A glutamate on a helix of the target, a PqqD family protein from Streptomyces, lay where both chains of an antibody Fv converged. Around it were polar side chains, a nonpolar helical surface and a short strand. All structures and binding outcomes here were predicted from models, not measured.

Target sequence: MVLHSIRRTARRTGGERPPQKAVVEGLRAEPDLMAKVLPDGRLDLFSPRTGIRHRCGPLGTSMWIALQQNDWDPGRAAAELAPLWGGDEEGIRAELNGWVGEFLAAGLLTIRPH

Starting Fv: VH: QVQLQESGPGLVKPSETLSLTCTVSGFPIEFTILHWVRQAPGKGLEWLGVIFFPPLTNYNTPFTSRLTISVDTSKNQFSLKLSSVTAADTAVYYCARSRSGAFEHWGQGTLVTVSS VL: EIVLTQSPDFQSVTPKEKVTITCRASQSVSYYLHWYQQKPDQSPKLLIKHASTLHSGIPSRFSGSGSGTDFTLTINSLEAEDAATYYCQQHVKSPRTFGQGTKLEIK

Structure prediction before any mutation:
């Protein structure tokens, strides 16, 4: 398991409003993103709109699915994953936040206003 | 809409293998978190296990030696096999999809009777 | 394994009454506790997720509260259609477990 530092992507949403609760609800996948799980458990992601391609290993596959199934909320995704992996929810949440930052930097996720 | 439907034999002989399939429609199963839950007649709900991708399974402890959950992504189906069944395995079997840890979608359930 | 113990096992109720069902966990489940309704010969139906969040399409007379080990499902102004068996469920530890159920009948 690889732990990632917290990404700086949250700063983009915080700079436009009072820091109450506006920020996280705008997180979304790129529209029309094509996703495929390969036979070896890797995940292929392709945006036909932007031409971006990204591949991650089996850990990234599970992280993507958990995030997608939890409305891109790392806290909810961590709660779902922790009992499956025997892990600490806080540690898994920190790792999921790192994956969100990586997916944002790769252009696979975006932050959208309402 | 996500829909789930169980199928398989309603009668299984003791010591044989119970085999059920859940067909998922409305969403690709490789991007879902899928479970089997059963309910003996007149009794409560018992979680059996979960599968999601890459195929990771987690089974309820009493079933770890007898239970296999697997997927067939080409048919958008996942399945349950429970070996060495006894009358105690008579139940309604449900497939279910979870989101955020809650079972939001359930199949109709299928009764499986273990009898000579 | 986390044991969920519901109270009462059975309750005979009058329409328009407030009904309270409790679920007590043998270990803390934080707020990762869910409530289901099951009518005879039907699949369970999700009512409340994460202790207090009403699921889409569920009437507002249903509410949930609690965290940690003690949880409550409340039906404010019971309707006849609420006669059913109710289950709590946790997902904080494997195996995922359900309470034993609480059956509500109409007097």
């Amino acid at each position: 398991m690889v732990l990632h530092s917290i990404r700086r992507t949250a700063r983009r949403t915080g700079g436009e409003r009072p820091p109450q609760k506006a920020v996280v609800e705008g997180l979304r996948a790129e529209p029309d993103l094509m996703a495929k799980v390969l036979p070896d458990g890797r995940l292929d992601l392709f945006s036909p709109r932007t031409g971006i391609r990204h591949r991650c290993g089996p850990l990234g596959t599970s992280m993507w699915i958990a995030l997608q199934q939890n409305d891109w909320d790392p806290g909810r995704a961590a709660a779902e994953l922790a009992p499956l992996w025997g892990g600490d929810e806080e540690g898994i949440r920190a790792e999921l936040n790192g994956w969100v930052g990586e997916f944002l930097a790769a252009g696979l996720l975006t932050i959208r206003p309402h | 809409q996500v829909q789930l439907q169980e199928s398989g034999p309603g009668l299984v002989k003791p010591s044989e293998t119970l085999s059920l399939t859940c067909t998922v429609s409305g969403f690709p199963i490789e991007f879902t978190i899928l479970h089997w839950v059963r309910q003996a007649p007149g009794k409560g709900l018992e979680w059996l296990g979960v599968i999601f991708f890459p195929p990771l399974t987690n089974y309820n402890t009493p079933f770890t030696s007898r239970l296999t959950i697997s997927v067939d992504t080409s048919k958008n189906q996942f399945s349950l096999k429970l070996s060495s069944v006894t009358a105690a395995d008579t139940a309604v079997y449900y497939c279910a999809r979870s989101r955020s840890g809650a079972f939001e979608h359930w199949g109709q359930g299928t009764l499986v009777t273990v009898s000579s | 394994e986390i044991v969920l113990t519901q109270s009462p096992d059975f309750q005979s109720v009058t329409p328009k009454e407030k009904v309270t069902i409790t679920c007590r966990a043998s270990q803390s489940v934080s707020y990762y506790l869910h409530w289901y309704q099951q009518k005879p010969d039907q699949s369970p139906k999700l009512l409340i997720k994460h202790a207090s969040t009403l699921h889409s399409g569920i009437p507002s007379r249903f509410s949930g509260s609690g965290s940690g080990t003690d949880f409550t499902l409340t039906i404010n102004s019971l309707e006849a259609e609420d006669a059913a068996t109710y289950y709590c469920q946790q997902h904080v530890k494997s195996p995922r477990t359900f309470g034993q159920g609480t059956k509500l009948e109409i007097k």

Numbering is sequential along each chain, without an antibody scheme. H: and L: mark the binder's heavy and light chains, and target residues have no prefix. Initially, the glutamate, E80, formed a salt bridge with L:R96 and hydrogen bonds with H:S98 and the H:G101 backbone. CDR-H1 lay against the strand around V37, CDR-H2 covered S62, L81 and L84, and CDR-H3 followed Q69, N70 and D71. Each mutant was built from, and compared with, the best design so far.

For H:S98N/H:R99S/L:R96L, the predicted binding verdict was unfavorable. H:N98 lacked the serine's hydrogen bond to E80, and L:L96 exchanged the E80 salt bridge for packing against P83. H:S99 still bonded to the Q69 backbone but no longer paired with D71. The combined loss of partners for these acidic residues probably mattered, and the starting design was retained.

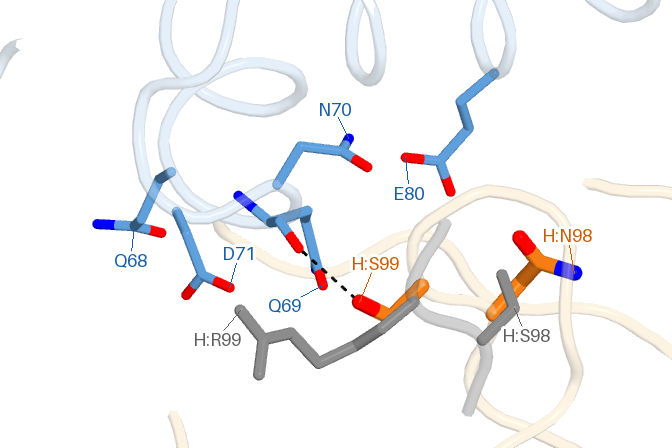
H:R99S and H:S98N near Q69, D71 and E80, with old side chains gray, new ones orange and target residues blue. These views use one predicted model apiece and draw its polar contacts as dashes; only those that persist from model to model count as bonds in the text.

With L:V92R in the binder, predicted affinity rose. The valine in CDR-L3 had only grazed P83, whereas arginine reached E89 and formed a salt bridge. A long, positive side chain plausibly suited this acidic spot better than a short, nonpolar one. Although H:P54 lost contact with T61, the substitution was carried forward.

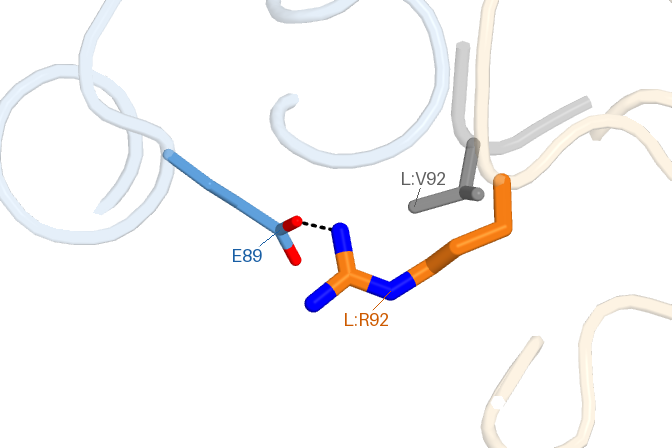
L:V92R shown with target residue E89.

The complex bearing H:F27T/H:E30F/H:S100Y was predicted to be much looser than that of the best design so far. Beforehand, H:F27 had brushed Q68 and Q69, H:E30 had rested on V37, and H:S100 had hydrogen-bonded to N70 and the Q69 backbone. The mutant could not be placed reliably, so its contacts were unknown. Tyrosine may have been too bulky for the serine's position, but no substitution was tested separately, and none was kept.

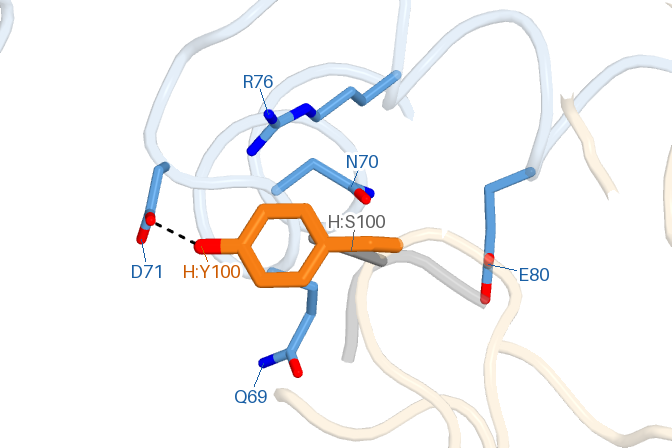
H:S100Y shown with Q69, N70, D71, R76 and E80.

H:F53W weakened predicted binding. The phenylalanine in CDR-H2 had lain against V37 while its backbone bonded to S62. Tryptophan kept V37 and reached I65, but the hydrogen bond disappeared, as did the packing of H:F52 on S62 and H:E30 on V37. The larger ring seemed to unsettle its neighbors, and phenylalanine stayed.

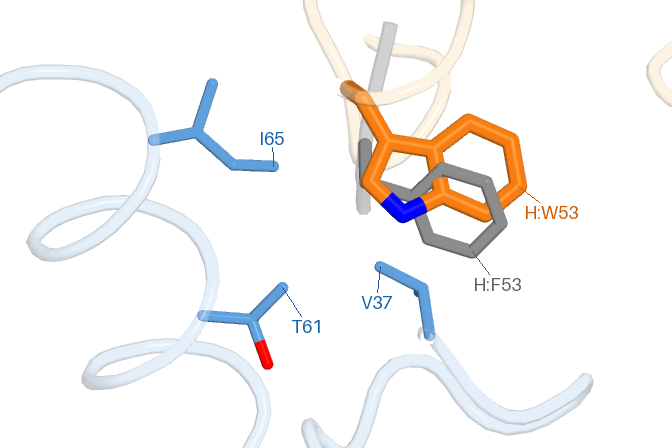
H:F53W shown with V37, T61 and I65.

For the H:F27G mutant, the modeled interface bound better. The CDR-H1 phenylalanine had been marginally in touch with Q68 and Q69, and glycine made no lasting contact. Elsewhere, L:H50 gained a hydrogen bond to R76, while H:E30 left V37 and the bonds from H:R97 to Q69 and H:S100 to N70 were lost. These contacts did not readily explain the gain, but the mutant became the best design so far.

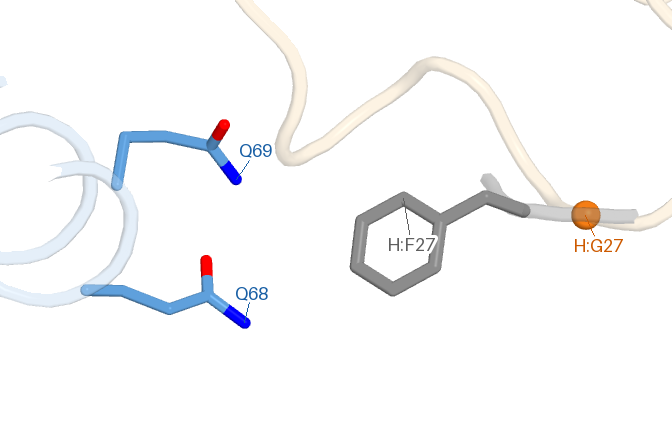
H:F27G shown with Q68 and Q69.

The computed verdict on H:I33E/L:R92Y/L:R96L was strongly unfavorable. No dependable binding geometry emerged. The substitutions removed an isoleucine that had packed against Q69 and the arginines that had paired with E89 and E80, while introducing a carboxylate near E80. A shift toward negative charge opposite an acidic surface was a likely cause, although the individual effects were unresolved. The set was discarded.

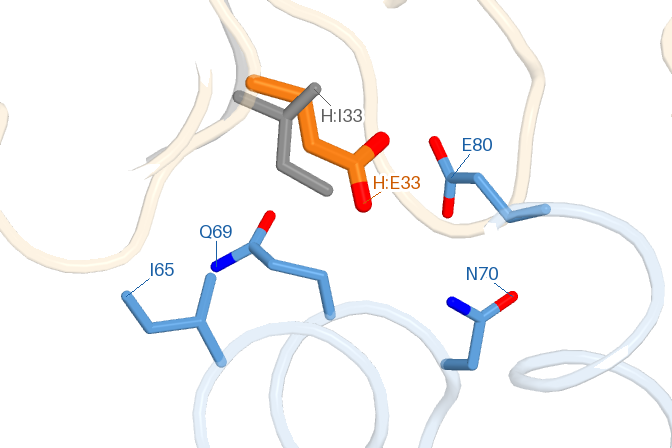
H:I33E, with the mutant laid onto the earlier design's pose, shown with I65, Q69, N70 and E80.

When the binder carried H:F31V/L:Y32A/L:R92K, its expected affinity fell sharply. H:V31 preserved the backbone hydrogen bond to Q69 but gave up the ring's packing against A35, K36, V37, L43, W64 and I65. L:A32 lost the tyrosine's contacts with R76 and A79, whereas L:K92 maintained the E89 salt bridge. Stripping aromatic surface from both chains at once may have caused the decline, and the mutant was not retained.

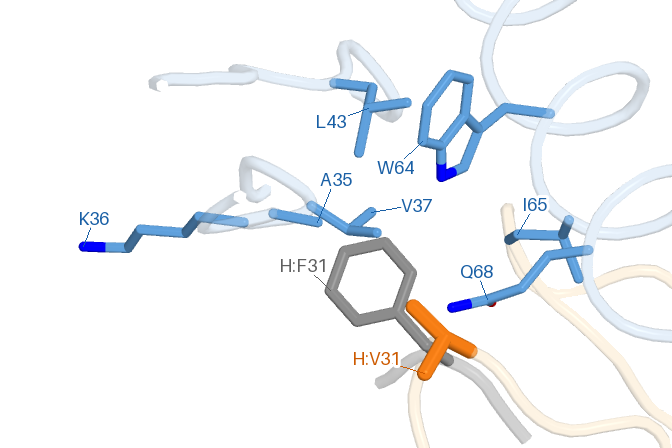
H:F31V shown with A35, K36, V37, L43, W64 and I65.

The complex with H:G27F/H:I33F/L:S52D was predicted to be tighter than with the best design so far. Where isoleucine had packed only against Q69, H:F33 spanned A66, Q69, E80 and L84. In CDR-L2, L:D52 replaced an unengaged serine and formed a salt bridge with K21 in a target loop, while the restored H:F27 merely skimmed Q69. H:T32 gained a hydrogen bond to Q69 and H:F52 reached A66, although H:P54 left G41 and P58. Fuller packing against the helices and the new charge pair could both have contributed. All three substitutions were carried forward.

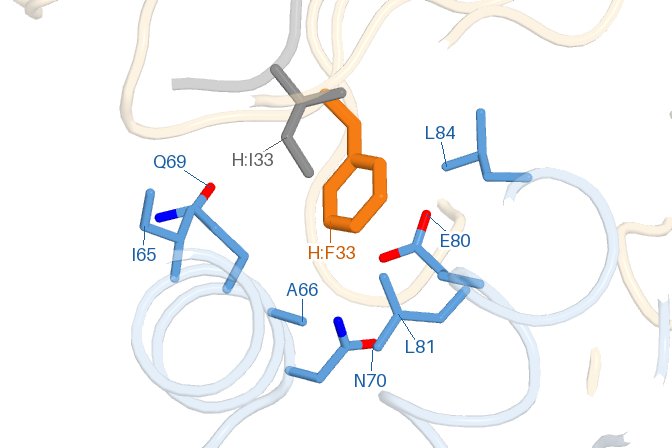
H:I33F shown with I65, A66, Q69, E80, L81 and L84.

L:Y31N/L:D52S/L:R92N had essentially no effect on predicted binding. L:N31 lost the tyrosine's packing on Q20 and K21, L:S52 gave up the K21 salt bridge, and L:N92 retained only a glancing contact with E89. These losses did not account for the neutral result, though exposed charge pairs often contribute little because water competes for them. The best design so far was unchanged.

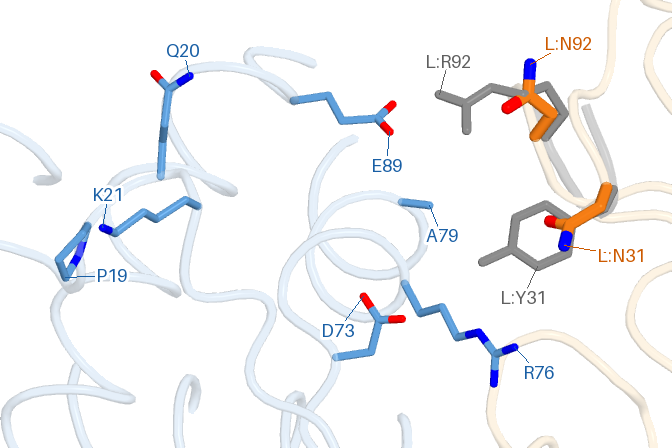
L:Y31N and L:R92N shown with Q20, K21, R76 and E89.

The L:S28K mutant bound no differently in the model. Neither serine nor lysine at this CDR-L1 position engaged the target persistently, although L:H50 gained a hydrogen bond to R76. The position was probably too peripheral for the added charge to matter, and serine was kept.

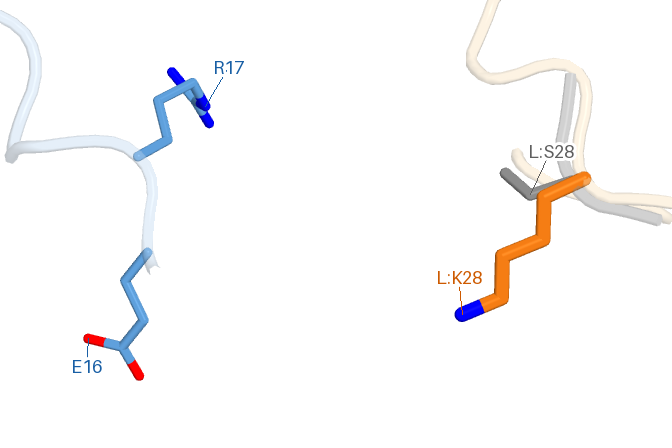
L:S28K shown with E16 and R17.

For H:G101A, the predicted verdict was neutral. The CDR-H3 glycine had lightly touched N70 and E80. Alanine packed against E80, and H:N58 gained contact with L84. There appeared to be room for a methyl group but little benefit from it, so glycine remained.

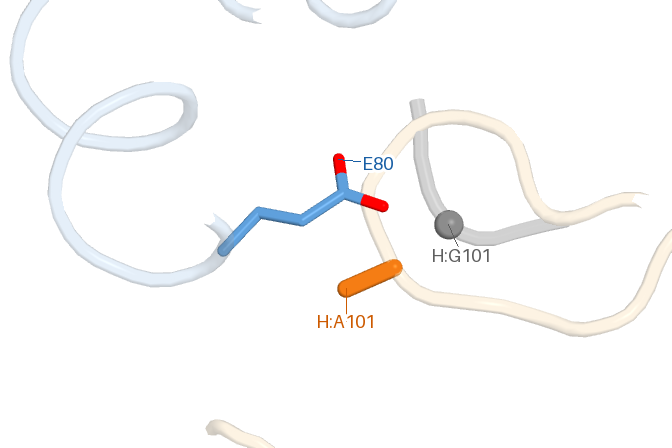
H:G101A shown with E80.

With H:V50W, computed affinity dropped steeply. The CDR-H2 valine had scarcely reached L84, whereas tryptophan pressed against both E80 and L84. However, H:F33 lost L84 as it gained I65, and H:F52 lost I65 and A66. The indole probably displaced well-seated neighboring rings, a cost that renewed H:P54 contacts with G41 and P58 did not offset. Valine was retained.

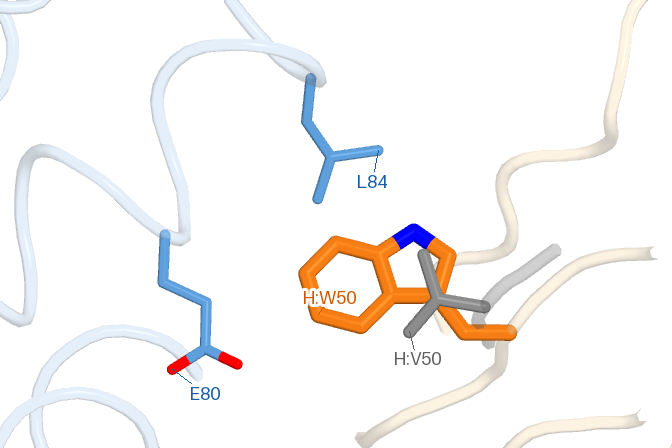
H:V50W shown with E80 and L84.

The complex bearing H:T32L/L:Y31T/L:R96Y was predicted to be about as tight as that of the best design so far. H:L32 lost the threonine's hydrogen bond to Q69, and L:T31 no longer reached Q20 or K21. L:Y96 traded the E80 salt bridge for packing on P83 and L84, while H:F33 extended to I65 and L81. New nonpolar contact may have balanced the polar losses. The substitutions were not adopted.

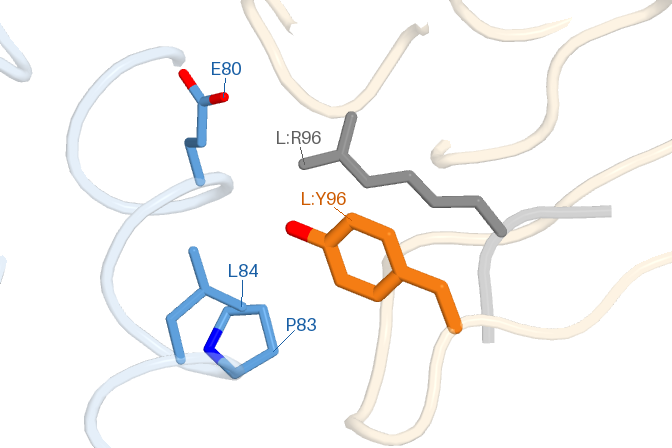
L:R96Y shown with E80, P83 and L84.

L:H91D left predicted binding about the same. The CDR-L3 histidine had made only slight contact with E80, and aspartate placed a like charge close to it. Any repulsion may have been softened by nearby L:R96, or offset by new contacts from L:Y32 and L:H50 to R76. Histidine stayed in place.

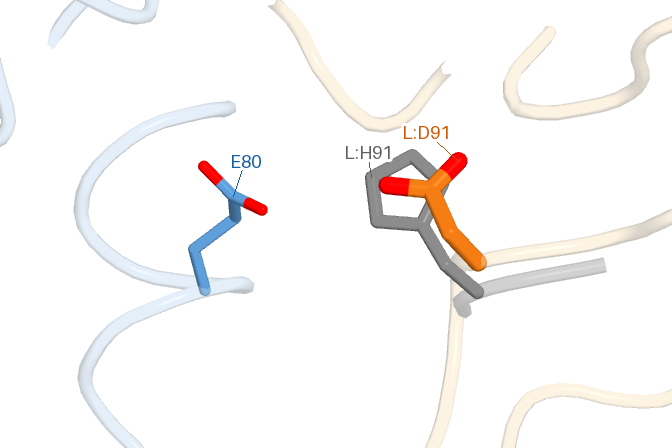
L:H91D shown with E80.

For the H:F31N/L:Y31D/L:R92N mutant, the modeled interface bound about equally well. H:N31 kept the backbone bond to Q69 but shed the packing on the strand and I65. L:D31 lost Q20 and K21, and L:N92 lost E89. The only gain was H:F33 against L81, so the contacts left this tolerance unexplained. The mutant was not carried forward, but it suggested that losing the H:F31 ring was insufficient to explain the earlier H:F31V/L:Y32A/L:R92K result.

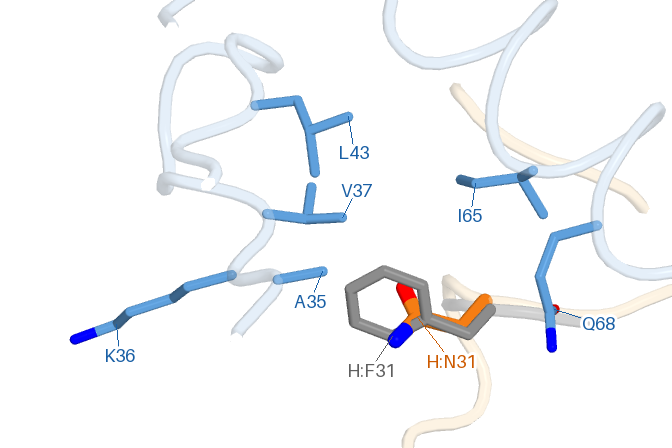
H:F31N shown with A35, K36, V37, L43, I65 and Q68.

The computed verdict on L:Y31E was neutral. Glutamate abandoned the tyrosine's packing against Q20 and K21 and formed no stable pair with the lysine. Because nothing else changed, this mutant indicated that the CDR-L1 tyrosine contributed little, though it remained in the design.

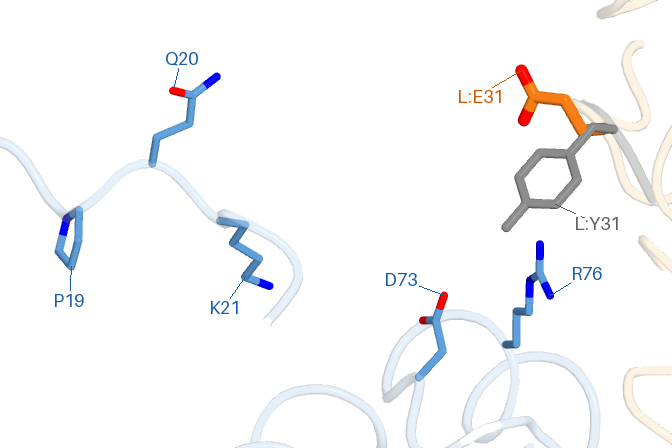
L:Y31E shown with P19, Q20, K21, D73 and R76.

When the binder carried H:G101R, its predicted affinity fell greatly. Unlike the lightly contacting glycine, arginine packed on A79 and E80 and hydrogen-bonded to the A79 backbone, yet it formed no salt bridge with E80. H:F31 lost I65, and H:F52 lost I65 and A66, although H:F33 gained I65 and new backbone bonds reached Q68 and S62. Since alanine had been tolerated, arginine's bulk probably shifted the heavy chain into a poorer fit. The substitution was rejected.

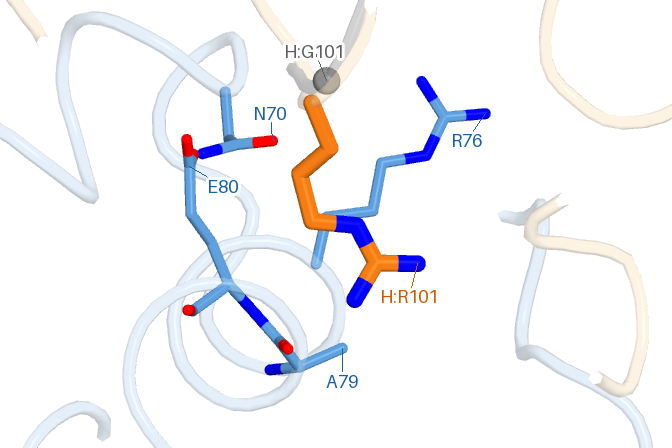
H:G101R shown with N70, R76, A79 and E80.

The best design overall was the one obtained with H:G27F/H:I33F/L:S52D. With H:F27 restored, it differed from the start by H:I33F/L:S52D/L:V92R. It was predicted to bind far better than the starting Fv, and its interface was modeled with confidence.

Final Fv: VH: QVQLQESGPGLVKPSETLSLTCTVSGFPIEFTFLHWVRQAPGKGLEWLGVIFFPPLTNYNTPFTSRLTISVDTSKNQFSLKLSSVTAADTAVYYCARSRSGAFEHWGQGTLVTVSS VL: EIVLTQSPDFQSVTPKEKVTITCRASQSVSYYLHWYQQKPDQSPKLLIKHADTLHSGIPSRFSGSGSGTDFTLTINSLEAEDAATYYCQQHRKSPRTFGQGTKLEIK

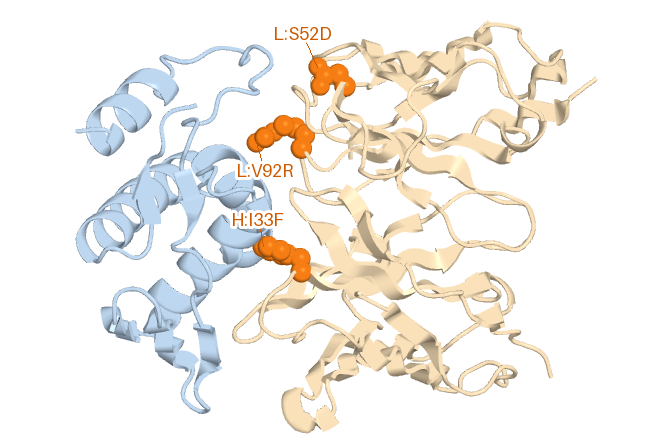
The whole final complex, with the target pale blue, the binder pale orange and the side chains that differ from the start as orange spheres.

Taken together, the predictions favored an aromatic core against the target's helices, with H:F33 and H:F52 covering A66, L84 and their neighbors, and H:F53 extending to V37. Beside it, the preferred design supplied hydrogen-bonding or positive partners for Q69 (H:T32, H:R97 and H:S100), D71 (H:R99 and H:S100) and E80 (H:S98 and L:R96), although tyrosine at L:96 was tolerated in one combination. Arginine was favored over valine at L:92, opposite E89, and aspartate at L:52 complemented K21, but both salt bridges could be lost in combined mutants without evident cost. The rings of H:F31 and L:Y31 also appeared replaceable, whereas the importance of L:Y32 remained unresolved.

The predictions disfavored removing several partners of the acidic residues together, and they most clearly disfavored extra bulk around the core. The preferred side chains there were valine at H:50 and phenylalanine at H:53, each ahead of tryptophan, and glycine or alanine rather than arginine at H:101.